# Fitting a helical minibinder to a nucleotidyl transferase domain

How can a small protein cover greasy side chains without stranding the polar groups beside them? Burying hydrocarbon is favorable, but a buried hydroxyl or backbone amide loses its bonds to water and needs another partner. This site poses that problem by placing helices rich in leucine and tyrosine next to an N-terminal loop of mixed character.

The target is a polymerase nucleotidyl transferase domain-containing protein from unclassified Elusimicrobiota, and the sequence may represent just one domain. The binder has 69 residues in three helices.

Target sequence: MNLSFKSRILRKILNRFFLNEQKKYYINELARQIEEDTKNVYRYLLQLEHTGVLKSEFSGKERYFSANRKNSLYSGYKKIFLKNAGIEIFLKDVLRNIRGIEEVYIFGSYPNNNYRADSDIDLLIVGDHDIMVTQRQLNKIQKNTGCEINAVNMTKKEIKEKKNNRDQFIRGIFNKKTIKIL

Starting binder: NEYEEIKKEAKKVLKKAKEMAKKGGDVEALLLLIFFLMLLLMQADEDDPEVKEMRKEAYELHEEVKKKQ

In silico complex, binder last:
Amino acid sequence: MNLSFKSRILRKILNRFFLNEQKKYYINELARQIEEDTKNVYRYLLQLEHTGVLKSEFSGKERYFSANRKNSLYSGYKKIFLKNAGIEIFLKDVLRNIRGIEEVYIFGSYPNNNYRADSDIDLLIVGDHDIMVTQRQLNKIQKNTGCEINAVNMTKKEIKEKKNNRDQFIRGIFNKKTIKIL
Amino acid sequence: NEYEEIKKEAKKVLKKAKEMAKKGGDVEALLLLIFFLMLLLMQADEDDPEVKEMRKEAYELHEEVKKKQ
């Protein structure tokens, strides 16, 4: 069953919290970081608190929100969202529009640590694409999600040569779980 | 018209959640389906009376099923 995510604001909010589970956010701070209207962000935060996926607390007169990790269903909530609208989909949507990209893999800790919080997103991007254009798009996603994205760029020829030469870096990537998003 | 597509999907999921609740069984799967439903309804037209009713039903079902955990 595929969850339809038409709301850009809802996607940005949930990605921010699920990818930064130990952080808390004041409403104006979050709205600025994801570049969205504060009133709309607040409305969504209240509704997400009602679902139990987020919680809020007061520090003086200011209210902050955080991931409700003590909820027994939290890992299930996170898995449903990330599979349908998480950073993988976000990356796929952005990168497929960049000319010259042929293959993209997520490797490293993210696919191997069951989407643990604070994991860097390590990408292997294969193609004849413009590296500067690609990095600018990744930087925008990094800002909006609050997660660190590290990209390794190679041409198809380069990756074939490294595989033939049994390069330790390439072997290390593909000997563990990876997620092919392109 | 995008709201109407989301509303149609929410109706289908609400019906499925109600049927699963009547049959009993996997409480965790049902709670996750209701969470999915709540996310759909958050994206629907909040001024639509049918959406308001579905949001109420989803919340009430969620609380009822949580008691079975």

All structures and binding changes here come from computer prediction, not from experiments. Each variant is built on and compared with the reference, meaning the best design up to that point.

## 1. L33V/Q43F

Q: Leu33, in the binder's second helix, touches target Met1. Further along, binder Gln43 hydrogen-bonds to the backbone of target Ser4, Lys6 and Ser7 while resting against Phe5, Ser7 and Leu10. What happens with valine and phenylalanine in their places?

A: The pair is predicted to be strongly deleterious, and the starting design remains the reference. The variant cannot be placed reliably on the target. Phenylalanine cannot make glutamine's hydrogen bonds, and valine is shorter than leucine and less suited to a helix, so either could contribute.

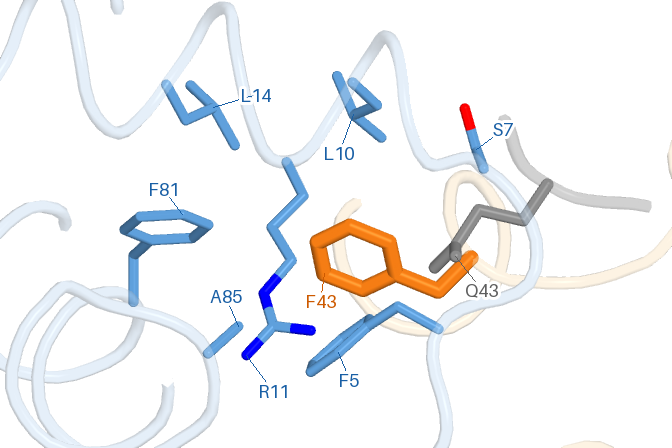
Q43F near target Phe5, Ser7 and Leu10, with the old side chain in gray, the new one in orange and target residues in blue. Throughout, dashed lines are the polar contacts of just the one model drawn; only those that persist from model to model count as bonds in the text.

## 2. F35Y

Q: Binder Phe35, also in helix 2, lies against target Thr51, Val53 and Tyr77. What does adding a hydroxyl to its ring do?

A: This small addition is predicted to be highly deleterious, so it is dropped. No trustworthy complex emerges to inspect. A plausible explanation is that the ring fits closely in mostly nonpolar surroundings, where a hydroxyl finds neither room nor a partner.

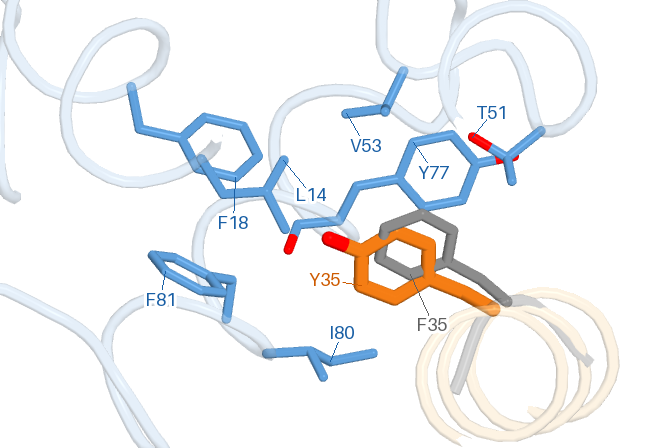
F35Y laid onto the reference pose, among target residues including Thr51, Val53 and Tyr77.

## 3. F35L

Q: Suppose binder Phe35 becomes leucine, still hydrophobic but smaller. How does that play against target Thr51, Val53 and Tyr77?

A: The mutation is predicted to be deleterious and is not kept. Leu35 reaches Val53 and Tyr77 but loses Thr51, suggesting that it fills the space less completely.

Elsewhere, binder Glu9 gains a hydrogen bond to target Ser4, and binder Leu39 shifts from target Leu3 to Phe5. Binder Phe36 loses target Asn2, and the salt bridge from binder Glu46 to target Arg43 disappears.

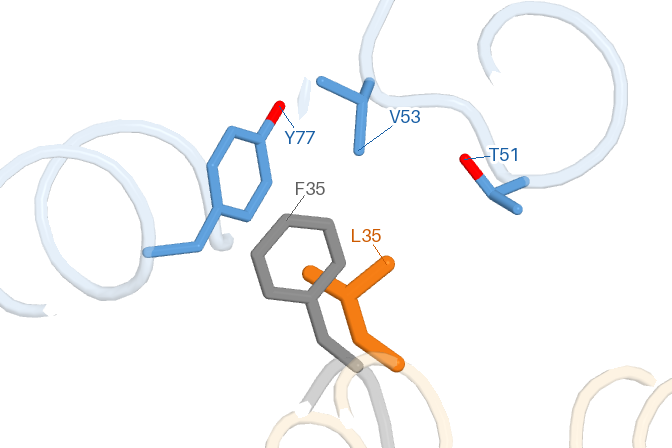
F35L beside target Thr51, Val53 and Tyr77.

## 4. E5I/Q43L

Q: Binder Glu5, in helix 1, has no lasting contact with the target, whereas binder Gln43 bonds to the backbone of the target's N-terminal loop. What if they become isoleucine and leucine?

A: A strongly deleterious effect is predicted, and neither mutation is retained. The binder's placement becomes uncertain. Leucine is close to glutamine in size but lacks its amide, which points toward lost hydrogen bonding, although E5I may share responsibility.

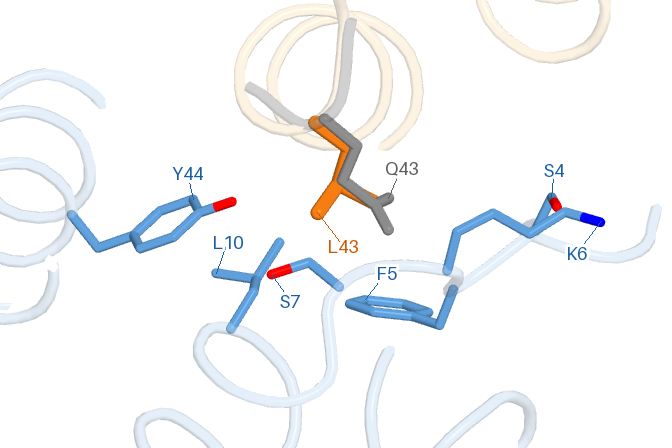
Q43L laid onto the reference pose, near target Ser4, Phe5, Lys6 and Ser7.

## 5. L33V/Q43Y

Q: Valine again replaces binder Leu33, the neighbor of target Met1. This time tyrosine replaces binder Gln43 at the Ser4 to Ser7 backbone. How does a ring that can hydrogen-bond fare?

A: The combination is predicted to be severely deleterious and is set aside. Again there is no dependable binding arrangement. Tyrosine's hydroxyl sits at the end of a long, rigid ring and probably cannot stand in for an amide, but the effect of L33V is not separated out.

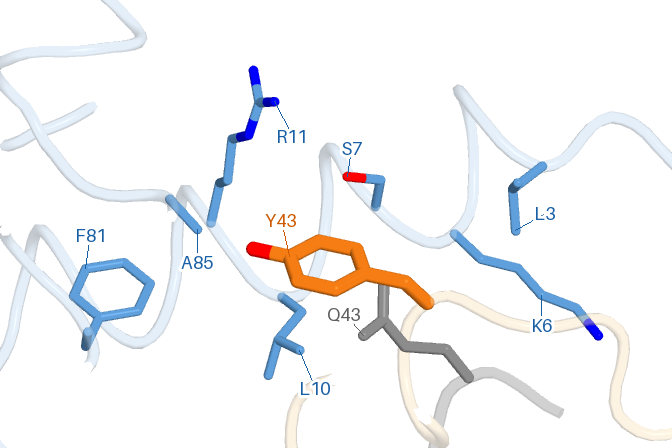
Q43Y near target Leu3, Lys6, Ser7 and Leu10.

## 6. E9N/F35A

Q: Binder Glu9, in helix 1, only grazes target Asn2, Leu3 and Ser4, while binder Phe35 covers Thr51, Val53 and Tyr77. What follows from shortening them to asparagine and alanine?

A: Together they are predicted to be strongly deleterious, leaving the reference unchanged. The model finds no convincing way to dock the variant. Alanine would leave most of the ring's space empty, which fits the leucine result, though E9N may also matter.

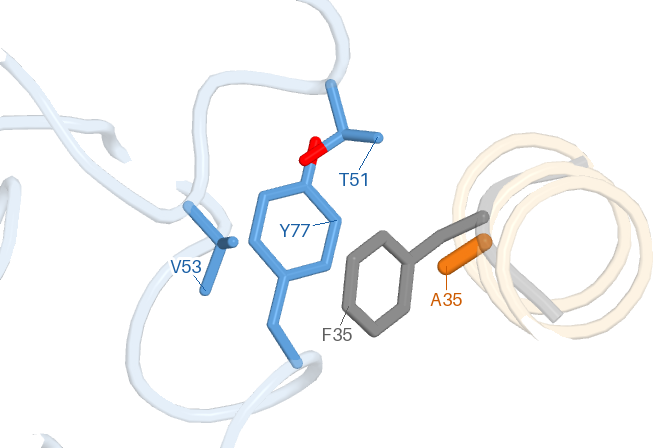
F35A laid onto the reference pose, beside target Thr51, Val53 and Tyr77.

## 7. E2Q/F35K

Q: Binder Glu2, at the start of helix 1, touches target Lys6 and becomes glutamine. Binder Phe35 becomes lysine. How does this long, flexible side chain suit Thr51, Val53 and Tyr77?

A: The prediction is markedly deleterious, so the pair is discarded. With no reliable complex, the cause must be inferred. Lysine would bring a charge onto a largely nonpolar patch, while E2Q removes a possible attraction to target Lys6.

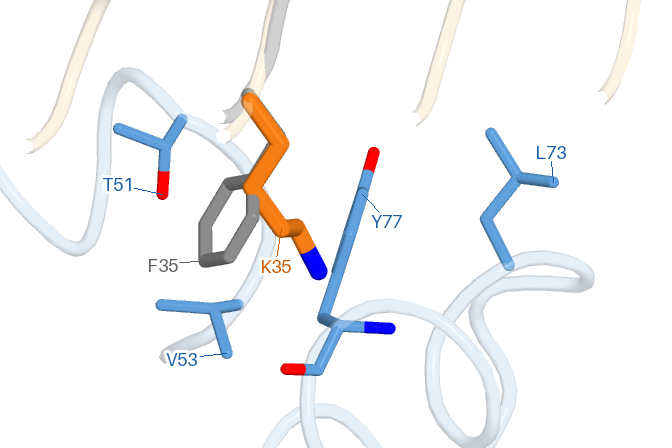
F35K laid onto the reference pose, near target Thr51, Val53, Leu73 and Tyr77.

## 8. F36M

Q: Binder Phe36, in helix 2, sits against target Met1, Asn2 and Leu3. What happens when methionine replaces the ring?

A: F36M is predicted to be beneficial, and this variant becomes the reference. Met36 keeps Met1 and Leu3, gives up Asn2 and reaches target Ile80. Binder Glu9 now hydrogen-bonds to both the side chain and backbone of target Ser4, and binder Leu39 adds target Phe5. Binder Gln69 loses its hydrogen bond to target Ser72.

A flexible hydrophobic chain may fit between the target's loop and helix more easily than a rigid ring does.

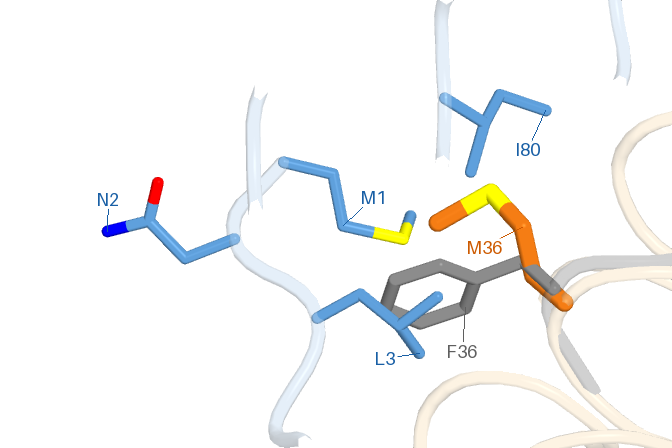
F36M with target Met1, Asn2, Leu3 and Ile80.

## 9. E2R/E63P

Q: In this reference, binder Glu2 just brushes target Lys6, and binder Glu63, in helix 3, just brushes target His50. What do arginine and proline do at these peripheral positions?

A: They are predicted to be strongly deleterious as a pair and are not carried forward. Neither new residue holds a contact with the target. Binder Glu9 loses its bonds to target Ser4, and binder Gln43 loses touch with Phe5.

Proline may distort helix 3, and arginine may be repelled by target Lys6. This variant cannot distinguish the two explanations.

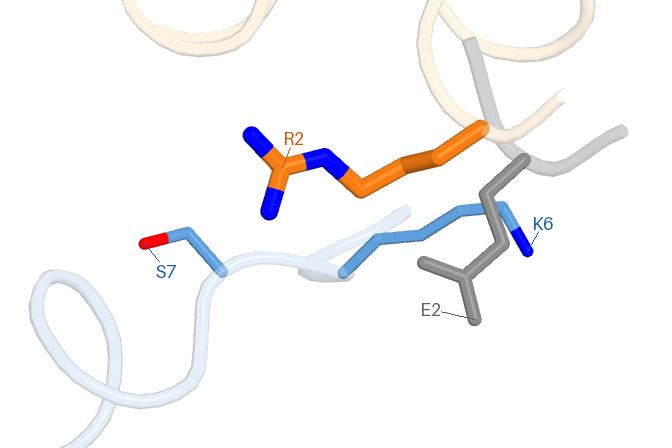
E2R near target Lys6 and Ser7.

## 10. Q43Y

Q: Binder Gln43 still bonds to the backbone of target Ser4, Lys6 and Ser7 and touches Phe5 and Leu10. What does tyrosine do here with no second mutation?

A: Even alone, Q43Y is predicted to be strongly deleterious, and glutamine stays. No credible bound structure results, so L33V is not needed for such a loss. Every replacement tried here removes a compact amide that can both donate and accept hydrogen bonds, which is probably what the loop's backbone requires.

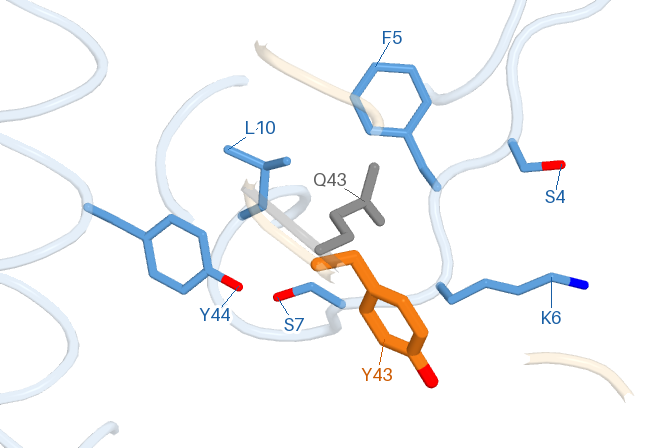
Q43Y laid onto the reference pose, near target Ser4, Phe5, Lys6 and Ser7.

## 11. K8E/E9Q

Q: In helix 1, binder Lys8 makes no consistent target contact, while binder Glu9 touches target Ser4 and hydrogen-bonds to its side chain and backbone. What comes of glutamate at 8 and glutamine at 9?

A: The pair is predicted to be beneficial, and both mutations join F36M in the new reference. Glu8 stays clear of the target. Gln9 keeps the Ser4 bonds and adds one to the backbone of target Asn2. Binder Ile6 gains contact with target Ser4, and binder Val13 with target Met1.

Unlike a charged glutamate, glutamine can donate hydrogen bonds, which may help it pair with the loop. An indirect contribution from K8E remains possible.

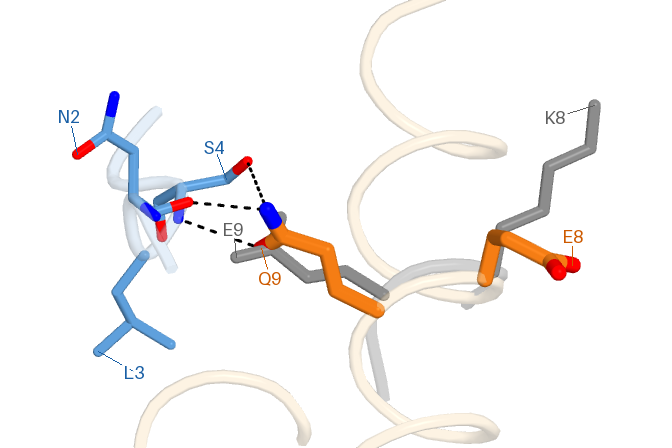
K8E/E9Q, with target Asn2, Leu3 and Ser4.

## 12. F35L

Q: Binder Phe35 now touches target Ile80 as well as Thr51, Val53 and Tyr77. How does leucine fare in this altered setting?

A: Here it is predicted to be strongly deleterious, a larger setback than before, and phenylalanine stays. Leu35 retains the other partners but misses Ile80, while binder Leu32 loses target Leu73. In both settings, leucine appears too small to span the patch.

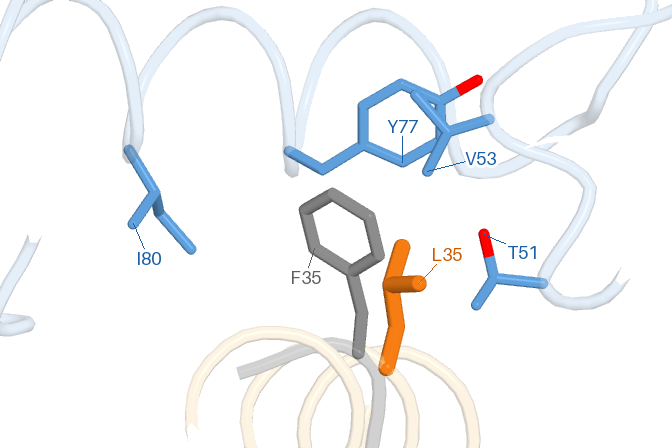
F35L among target Thr51, Val53, Tyr77 and Ile80.

## 13. I6D

Q: Binder Ile6, in helix 1, rests against target Ser4 and Lys6. What is the effect of putting aspartate beside that lysine?

A: I6D is predicted to be highly deleterious and is rejected. Asp6 does form a salt bridge with target Lys6, as does binder Glu2, and binder His62 gains contact with target Thr51. However, position 6 no longer touches Ser4, and binder Gln9 loses its bonds to that residue.

Salt bridges that compete with water probably repay little of this loss. Isoleucine may help hold the loop where Gln9 can reach it.

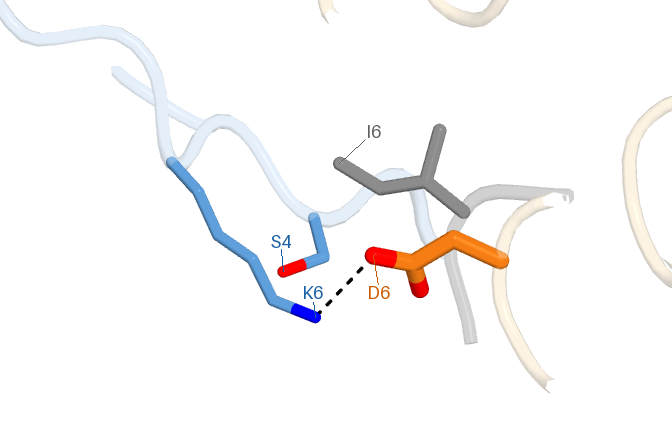
I6D beside target Ser4 and Lys6.

## 14. Y59S

Q: Binder Tyr59, in helix 3, lies against target His50. What happens when it shrinks to serine?

A: The change is predicted to be neutral, and the reference keeps tyrosine. Ser59 has only a glancing contact with His50, and the salt bridge from binder Glu46 to target Arg43 is lost. Neither interaction seems to contribute much.

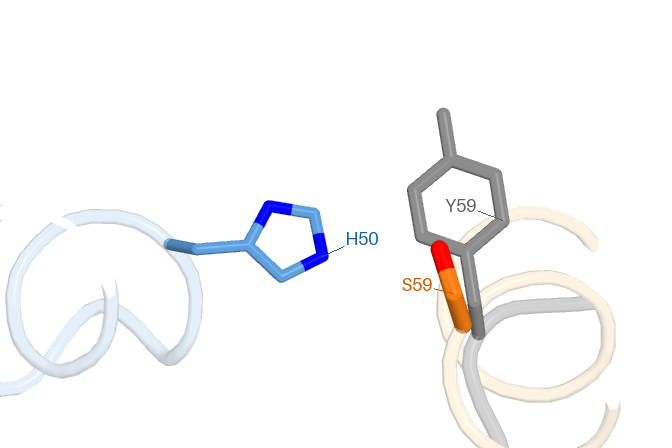
Y59S beside target His50.

## 15. L31G/Q69I

Q: Binder Leu31, in helix 2, touches target Leu73, while the binder's C-terminal Gln69 skims target Ser72 and Leu73. What results from glycine at 31 and isoleucine at 69?

A: This combination is predicted to be beneficial and becomes the reference. Gly31 has only faint contact with Leu73 and Tyr77, but Ile69 settles against Leu73. Binder His62 gains a hydrogen bond to the backbone of target His50 and a contact with Thr51, while the Glu46 salt bridge to target Arg43 is lost.

Isoleucine may take over the covering of Leu73, with glycine making room for helix 3 to approach. Neither mutation is tested alone, so the credit cannot be divided.

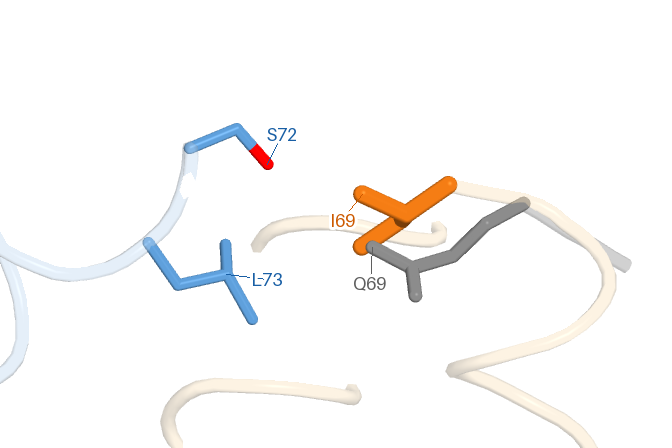
Q69I near target Ser72 and Leu73.

## What this target wants

The best design overall carries K8E/E9Q/L31G/F36M/Q69I. Its modelled interface is confident, and it is predicted to be far better than the start.

Final binder: NEYEEIKEQAKKVLKKAKEMAKKGGDVEALGLLIFMLMLLLMQADEDDPEVKEMRKEAYELHEEVKKKI

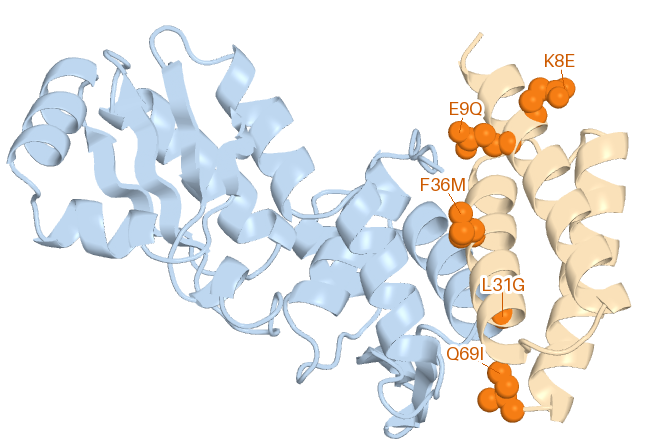
The final complex, with the target in pale blue, the binder in pale orange and side chains that differ from the start as orange spheres.

The predictions favor a hydrophobic face on binder helix 2. Phenylalanine at 35 suits target Thr51, Val53 and Tyr77, and flexible methionine at 36 bridges target Leu3 and Ile80. Binder Leu32, Met38, Leu39, Leu40 and Met42 complete this face, though their preferences are untested.

Along the target's N-terminal loop, the predictions favor amides that pair with the backbone: glutamine at binder position 43 and, alongside Glu8, at position 9. Hydrophobic Ile6 sits nearby. At the other edge, Ile69 together with Gly31 suits target Leu73, while the ring at binder position 59 appears dispensable.

The predictions argue against shrinking Phe35 or making it polar, replacing Gln43 with an aromatic or aliphatic side chain, and trading Ile6 for a salt bridge. Proline in helix 3 and a positive charge facing target Lys6 also warrant caution, although they are tested only together.